Designing an antibody Fv against a DUF2442 protein

The target is a bacterial DUF2442 domain-containing protein: MNPRVQKVKPLDNFKLLVVFENGEERIFDVAPYLDKGVFTELRALNVFNSAHVAGGTVQWGNEADLCPDTLFEDSVPYKKQTI

The starting Fv, numbered sequentially along each chain, is: VH: QVQLTESGPGLVAPSQSLSITCTVSGFSLSSAHLHWVRQPPGKGLEWLVVIFHGGYAKYNSALKSRLSISKDNSKSQVFLKMNSLQTDDTAMYYCARMSRRAYWGQGTTLTVSS VL: DIELTQSPATLSVTPGDSVSLSCRASQSDNLLFHWYQQKSHESPRLLIKYDSTLVSGIPSRFSGSGSGTDFTLSINSVETEDFGMYFCQQHHESTRTFGGGTKLEIK

In silico complex, binder last:
């Protein structure tokens, strides 16, 4: 069973840093969603930066949200920069 | 056509509980979030609560101890309960959708009086 | 607990005047602002969302602006149907707060 979202931070280029309840930190790319329905409004930076945790997933201030399984399965592990 | 219709008891005595219902049509509650907002006579709007499509809810922190929200997707109904009513809970109560467009019901009046 | 302060409480104007209504938040913290109009005996009507986005079907004489804690609704050349109450609303992390309102009335 995939973990639920514990914390989220919006990043540059429509990416999210997502911290899951199991301690994993992953990068999720929102860009593929930006031409779809309510997600088109996320192109405005103030709306994108409203990302927050609600009900174990990520929601934005226009009430768009993503399935927590999608957030986990379609993200990649976050690697801190070593350079 | 999106429609929201509130219904409630109209008049309630102090210290009793309120139960009011929002009945929706033109959309599915399983894919929409619903809000309750109230307005005392001659005063401003006060946001009370949202219930999200998945059933998760967030409450106005000042009123959280007295409020509960639930829904029945198959009946297209959202239910607001408020305990320990006082006269200053007298207001018009609205349900609303606030996603993309704002849709509001016409409201239902609650009077709390002995 | 984010509080919104609207000013002035009342604006008395003649049709054709241009006006600005102020909304100030108690904290600056990734807020989204919306503006509603409410006429007597009616439900609120959304005019502006996400600080400055004009809602479809709303006349272009309405506009929203601002940043941080200070937001403004502007009405260019007030028309007679514009008189009524105006409320700002903020969104922060799934909760919302309304301002106390500004009454726009005919002078």
């Amino acid at each position: 069973m995939n973990p639920r979202v514990q914390k989220v931070k919006p990043l540059d280029n429509f990416k999210l840093l997502v911290v899951f309840e199991n301690g994993e930190e992953r990068i999720f790319d929102v860009a593929p969603y930006l031409d779809k329905g309510v997600f088109t409004e996320l192109r405005a930076l103030n709306v994108f930066n409203s990302a927050h945790v609600a009900g174990g997933t990520v929601q934005w201030g226009n009430e768009a949200d993503l399935c927590p399984d999608t957030l986990f399965e379609d993200s990649v592990p976050y690697k801190k920069q070593t350079i | 056509q999106v429609q929201l219709t509130e219904s409630g008891p109209g008049l309630v005595a102090p210290s009793q509980s309120l139960s009011i219902t929002c009945t929706v049509s033109g959309f599915s509650l399983s894919s929409a979030h619903l809000h309750w907002v109230r307005q005392p006579p001659g005063k401003g709007l006060e946001w009370l609560v949202v219930i999200f499509h998945g059933g998760y809810a967030k409450y106005n922190s000042a009123l959280k101890s007295r409020l509960s929200i639930s829904k029945d997707n198959s009946k297209s109904q959202v239910f607001l309960k408020m305990n320990s009513l006082q006269t200053d809970d007298t207001a018009m109560y609205y349900c609303a959708r606030m996603s993309r467009r704002a849709y509001w019901g016409q409201g239902t009046t609650l009077t709390v009086s002995s | 607990d984010i509080e919104l302060t609207q000013s002035p409480a009342t604006l008395s104007v003649t049709p054709g005047d241009s006006v600005s209504l102020s909304c100030r938040a108690s904290q600056s913290d990734n807020l989204l602002f919306h503006w509603y109009q409410q006429k007597s005996h009616e439900s609120p009507r959304l005019l502006i969302k996400y600080d400055s986005t004009l809602v479809s079907g709303i006349p272009s004489r309405f506009s929203g602006s601002g940043s941080g804690t200070d937001f403004t609704l502007s009405i260019n050349s007030v028309e007679t149907e514009d008189f009524g109450m105006y409320f700002c609303q903020q969104h922060h992390e799934s909760t919302r707060t309304f301002g106390g309102g500004t009454k726009l009335e005919i002078k």

All structures and binding effects here are computed estimates, untested by experiment.

Is the interaction likely to be reinforced by VH Y56N together with VL Y50R? VH Y56 rests against target A54 and G55. VL Y50 lies against target E41, V47 and N62, and hydrogen-bonds to E41 and, through its backbone, to N46. No, it is likely to be severely undermined. The variant has no reliable modeled placement on the target. Losing two aromatic surfaces may be the cause, but their effects cannot be separated.

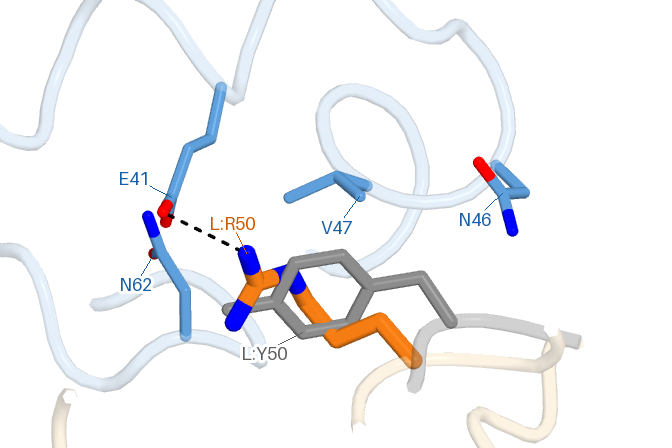
VL Y50R is shown with the old side chain in gray, the new one in orange, and target E41, N46, V47 and N62 in blue. Throughout, dashed lines are the polar contacts of just the one model drawn; the discussion ignores those that don't recur across predictions.

Does predicted binding go down after VH F52V and VH S99T? VH F52 contacts target A54 and Q59, while VH S99 only grazes target N62 and E63. Yes, it goes down sharply. VH V52 makes no lasting contact, and VH T99 presses against target E63. VH H33 gains a hydrogen bond to target Q59, but VH H33 and H35 both lose theirs to E63, and VH H53 stops resting on target D65. The disturbance around E63 may explain the drop, though neither mutation can be blamed alone.

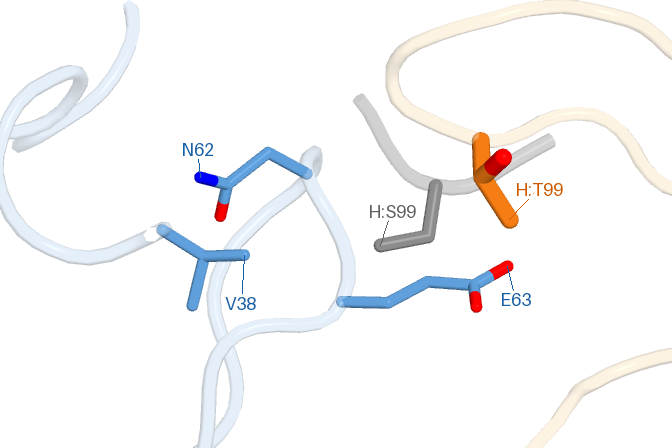
VH S99T is shown with target V38, N62 and E63.

Should the variant with VH V50I and VL L32Y be considered a downgrade? VH V50 just brushes target E63, whereas VL L32 nestles among target N46, V47, S50 and G61. Yes, a large downgrade is predicted, and no dependable bound arrangement emerges. Tyrosine may fit poorly in the leucine's place, although the VH mutation could also contribute.

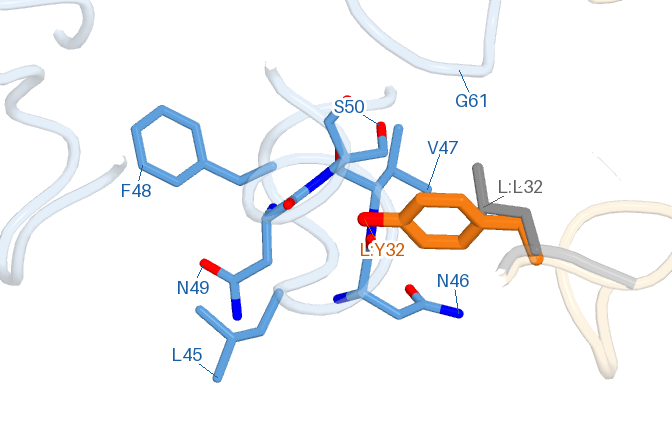
VL L32Y is overlaid on the earlier design's pose, near target residues including N46, V47, S50 and G61.

Is the interaction likely to be reinforced by VL L32N alone, replacing that same CDR-L1 leucine? No, it is likely to be greatly undermined, again without a trustworthy pose. Asparagine is close to leucine in size but polar, which suggests that this patch prefers a moderately sized nonpolar side chain.

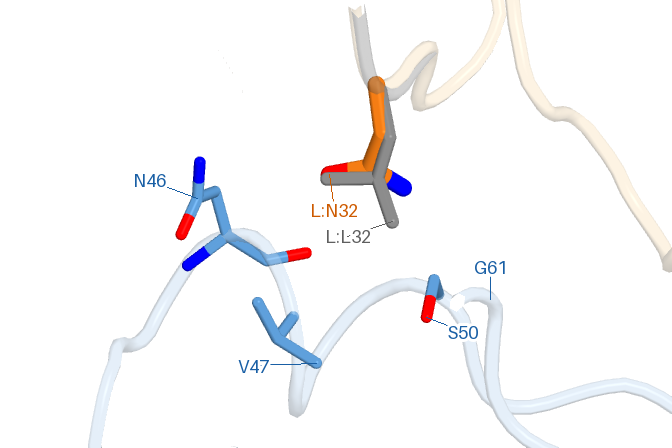
VL L32N is overlaid on the earlier design's pose, near target N46, V47, S50 and G61.

After VL H91T, which replaces a CDR-L3 histidine lying against target G61, does predicted binding go down? No, it goes up instead, and this becomes the best design so far. VL T91 keeps the G61 contact, while VH R100 loses touch with target V38. A smaller side chain may sit more comfortably against the glycine, but the contacts do not explain the gain.

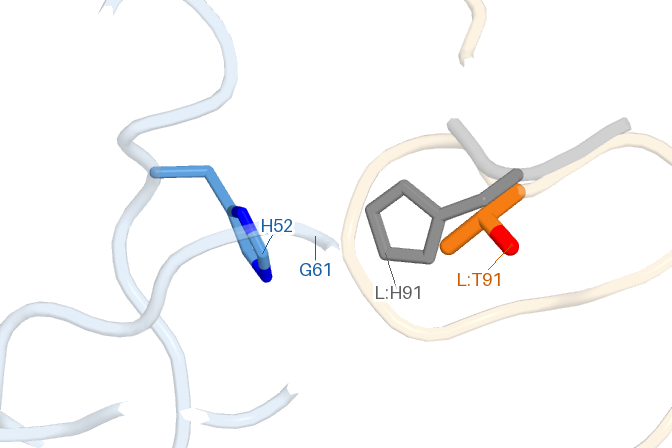
VL H91T is shown with target H52 and G61.

Is VL R96S, which replaces a CDR-L3 arginine salt-bridged to target E63, a downgrade from the best design so far? No, it is predicted to be essentially a lateral move, and the arginine stays. VL S96 has no stable contact, while VH H33 gains a hydrogen bond to target Q59. The bridge may be dispensable because E63 still has partners in VH.

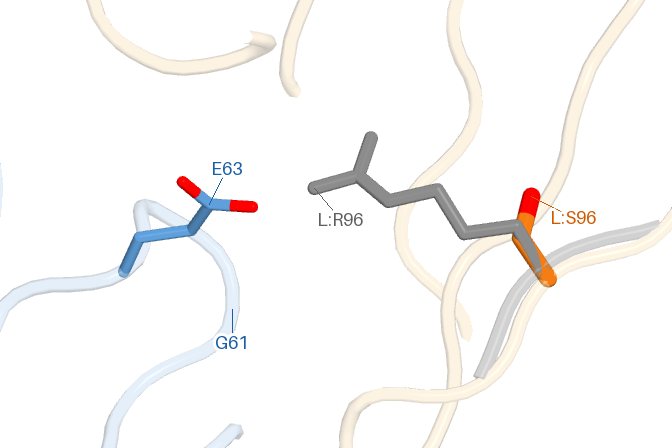
VL R96S is shown with target G61 and E63.

Is the interaction likely to be reinforced by VL K49Y, at a framework lysine that forms a salt bridge with target E41? No, it is likely to be badly undermined. VL Y49 does not hold on to the target. VH R100 now bridges to E41, and VL N30 contacts target N49 and hydrogen-bonds to its backbone, but these gains apparently cannot replace a well-placed lysine.

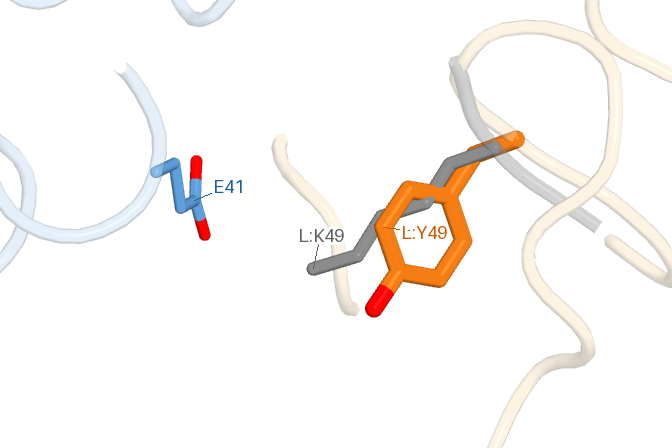
VL K49Y is shown with target E41.

Does predicted binding go down after VH H33F? This CDR-H1 histidine leans on target E63 and hydrogen-bonds to its backbone. No, it goes up, and the mutation joins VL H91T in the best design so far. VH F33 gives up the hydrogen bond but lies against both target Q59 and E63. Elsewhere, VH Y56 leaves target A54, and VL S94 loses its backbone hydrogen bond to target H52. The larger nonpolar ring may outweigh these losses by covering the carbon portions of Q59 and E63.

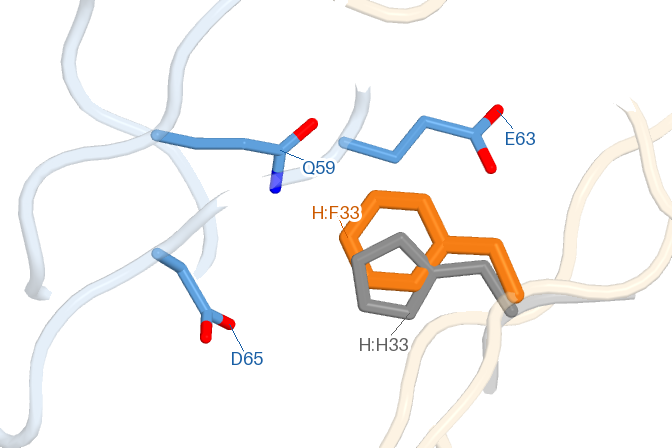
VH H33F is shown with target Q59, E63 and D65.

Should we count VH A57T with VL D29E as a downgrade? Neither original residue, in CDR-H2 and CDR-L1 respectively, touches the target consistently. No, the prediction is a sideways step, and neither mutation is kept. VH Y56 regains target A54, but both new side chains remain out of contact, which probably explains the level result.

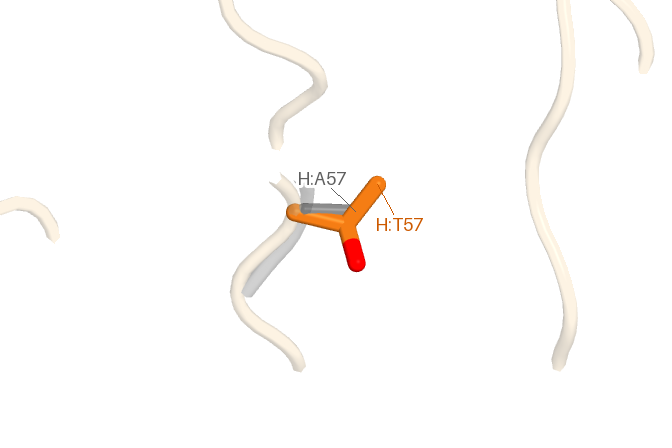
VH A57T is shown, with no target residue near enough to draw.

Is the interaction likely to be reinforced by VH S30T, at a CDR-H1 serine with no regular target partner? No, it is likely left as is, so the serine stays. The threonine finds no partner either, and its extra methyl group presumably matters little, although VL S94 recovers its backbone hydrogen bond to target H52.

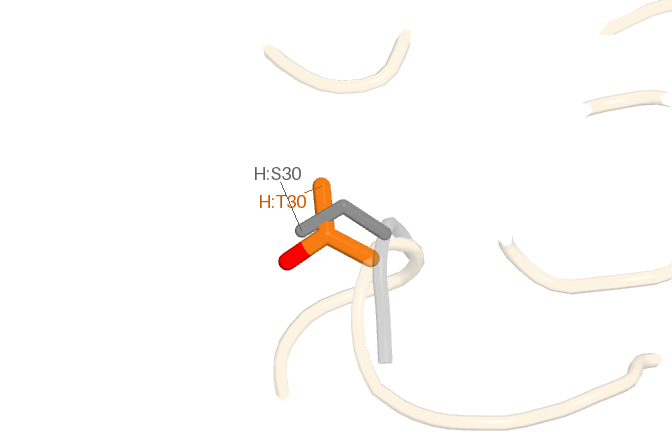
VH S30T is shown, with no target residue close enough to include.

Does predicted binding go down after VL Y50G, at the CDR-L2 tyrosine that engages target E41, N46, V47 and N62? Yes, it falls steeply. VL G50 retains only the backbone hydrogen bond to N46, and the return of the VL S94 backbone bond to target H52 does not compensate. The tyrosine's ring and hydroxyl appear to be important anchors, and glycine may also loosen the loop.

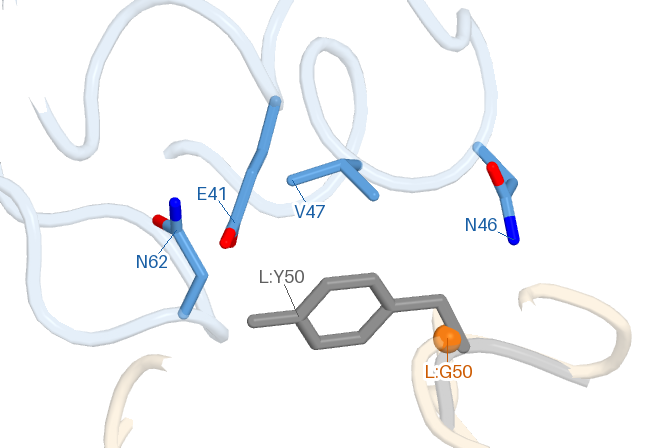
VL Y50G is shown with target E41, N46, V47 and N62.

Would VL D51Q, at the neighboring aspartate that hydrogen-bonds to target N46, be a downgrade? No, it is modeled as roughly equivalent and is not carried forward. VL Q51 also bonds to N46, suggesting that a polar partner is enough here, with or without negative charge.

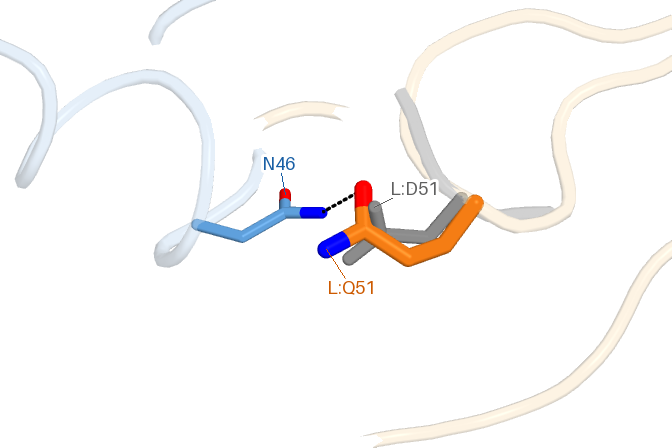
VL D51Q is shown with target N46.

Is the interaction likely to be reinforced by VH F33D, replacing the ring that covers target Q59 and E63? No, it is likely undermined. VH D33 hydrogen-bonds to Q59 and still touches E63, but this brings two negative charges together. VL T91 also loses contact with target G61. Trading the ring for a charge probably costs more than the hydrogen bond returns.

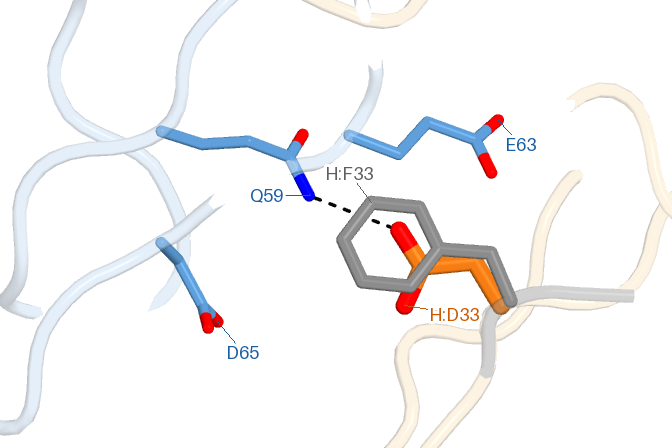
VH F33D is shown with target Q59, E63 and D65.

After VH S99N, at the CDR-H3 serine that skims target N62 and E63, does predicted binding go down? No, it stays level, and the serine is retained. VL S94 regains its backbone bond to target H52, but the asparagine's own contacts are as faint as the serine's, so its amide seems to add little.

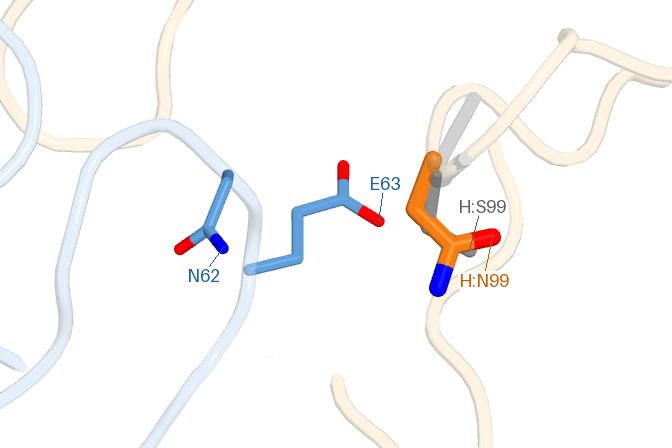
VH S99N is shown with target N62 and E63.

Should the CDR-H2 variant with VH F52N and VH H53R be considered a downgrade? VH F52 sits against target A54 and Q59, and VH H53 hydrogen-bonds to target D65. No, it is a predicted upgrade, and both mutations are kept. VH N52 hydrogen-bonds to Q59, and VH R53 forms a salt bridge with D65. VH Y56 also recovers target A54, and VL S94 its backbone bond to target H52. Better polar and charge pairing is a plausible reason, but the credit belongs to the pair.

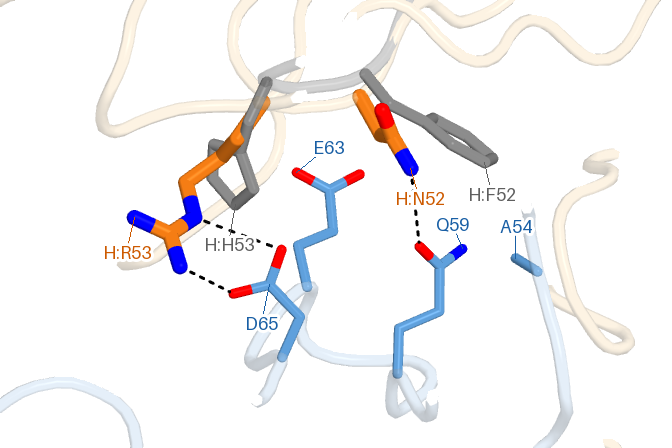
VH F52N and VH H53R are shown with target A54, Q59, E63 and D65.

Is the interaction likely to be reinforced by VH F33R, where phenylalanine still lies across target Q59 and E63? No, it is likely to be strongly undermined. VH R33 touches both and hydrogen-bonds to Q59, and VH R100 returns to target V38, but VH N52 and VL S94 lose their bonds to Q59. Despite the acidic residues nearby, arginine seems to disrupt a network that the uncharged ring leaves intact.

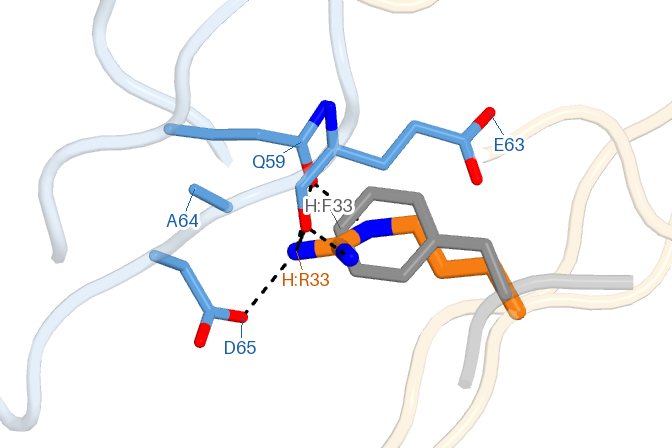
VH F33R is shown with target Q59, E63, A64 and D65.

The best design overall carries VH H33F, F52N and H53R with VL H91T, and is predicted to bind far better than the start, with a confidently modeled interface: VH: QVQLTESGPGLVAPSQSLSITCTVSGFSLSSAFLHWVRQPPGKGLEWLVVINRGGYAKYNSALKSRLSISKDNSKSQVFLKMNSLQTDDTAMYYCARMSRRAYWGQGTTLTVSS VL: DIELTQSPATLSVTPGDSVSLSCRASQSDNLLFHWYQQKSHESPRLLIKYDSTLVSGIPSRFSGSGSGTDFTLSINSVETEDFGMYFCQQTHESTRTFGGGTKLEIK

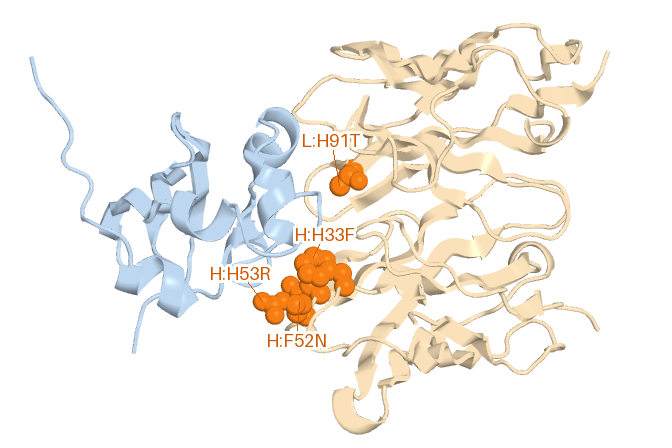
The final complex shows the target in pale blue and the binder in pale orange, with side chains that differ from the start as orange spheres.

Around target Q59, E63 and D65, the predictions favor an uncharged aromatic ring at VH 33 and the combination of a hydrogen-bonding asparagine at VH 52 with a positive arginine at VH 53. Around target E41, N46 and G61, they favor lysine at VL 49, tyrosine at VL 50, nonpolar leucine at VL 32 and compact threonine at VL 91. VH H35 and Y56 and VL E93 and S94 add contacts, though none is tested alone.

The predictions argue against either charge at VH 33, a polar replacement at VL 32, and removing the VL 49 lysine or the VL 50 ring. They tolerate glutamine at VL 51 and serine at VL 96, so salt bridges are not equally valuable here, and they show no benefit from modest changes at positions that do not reach the target.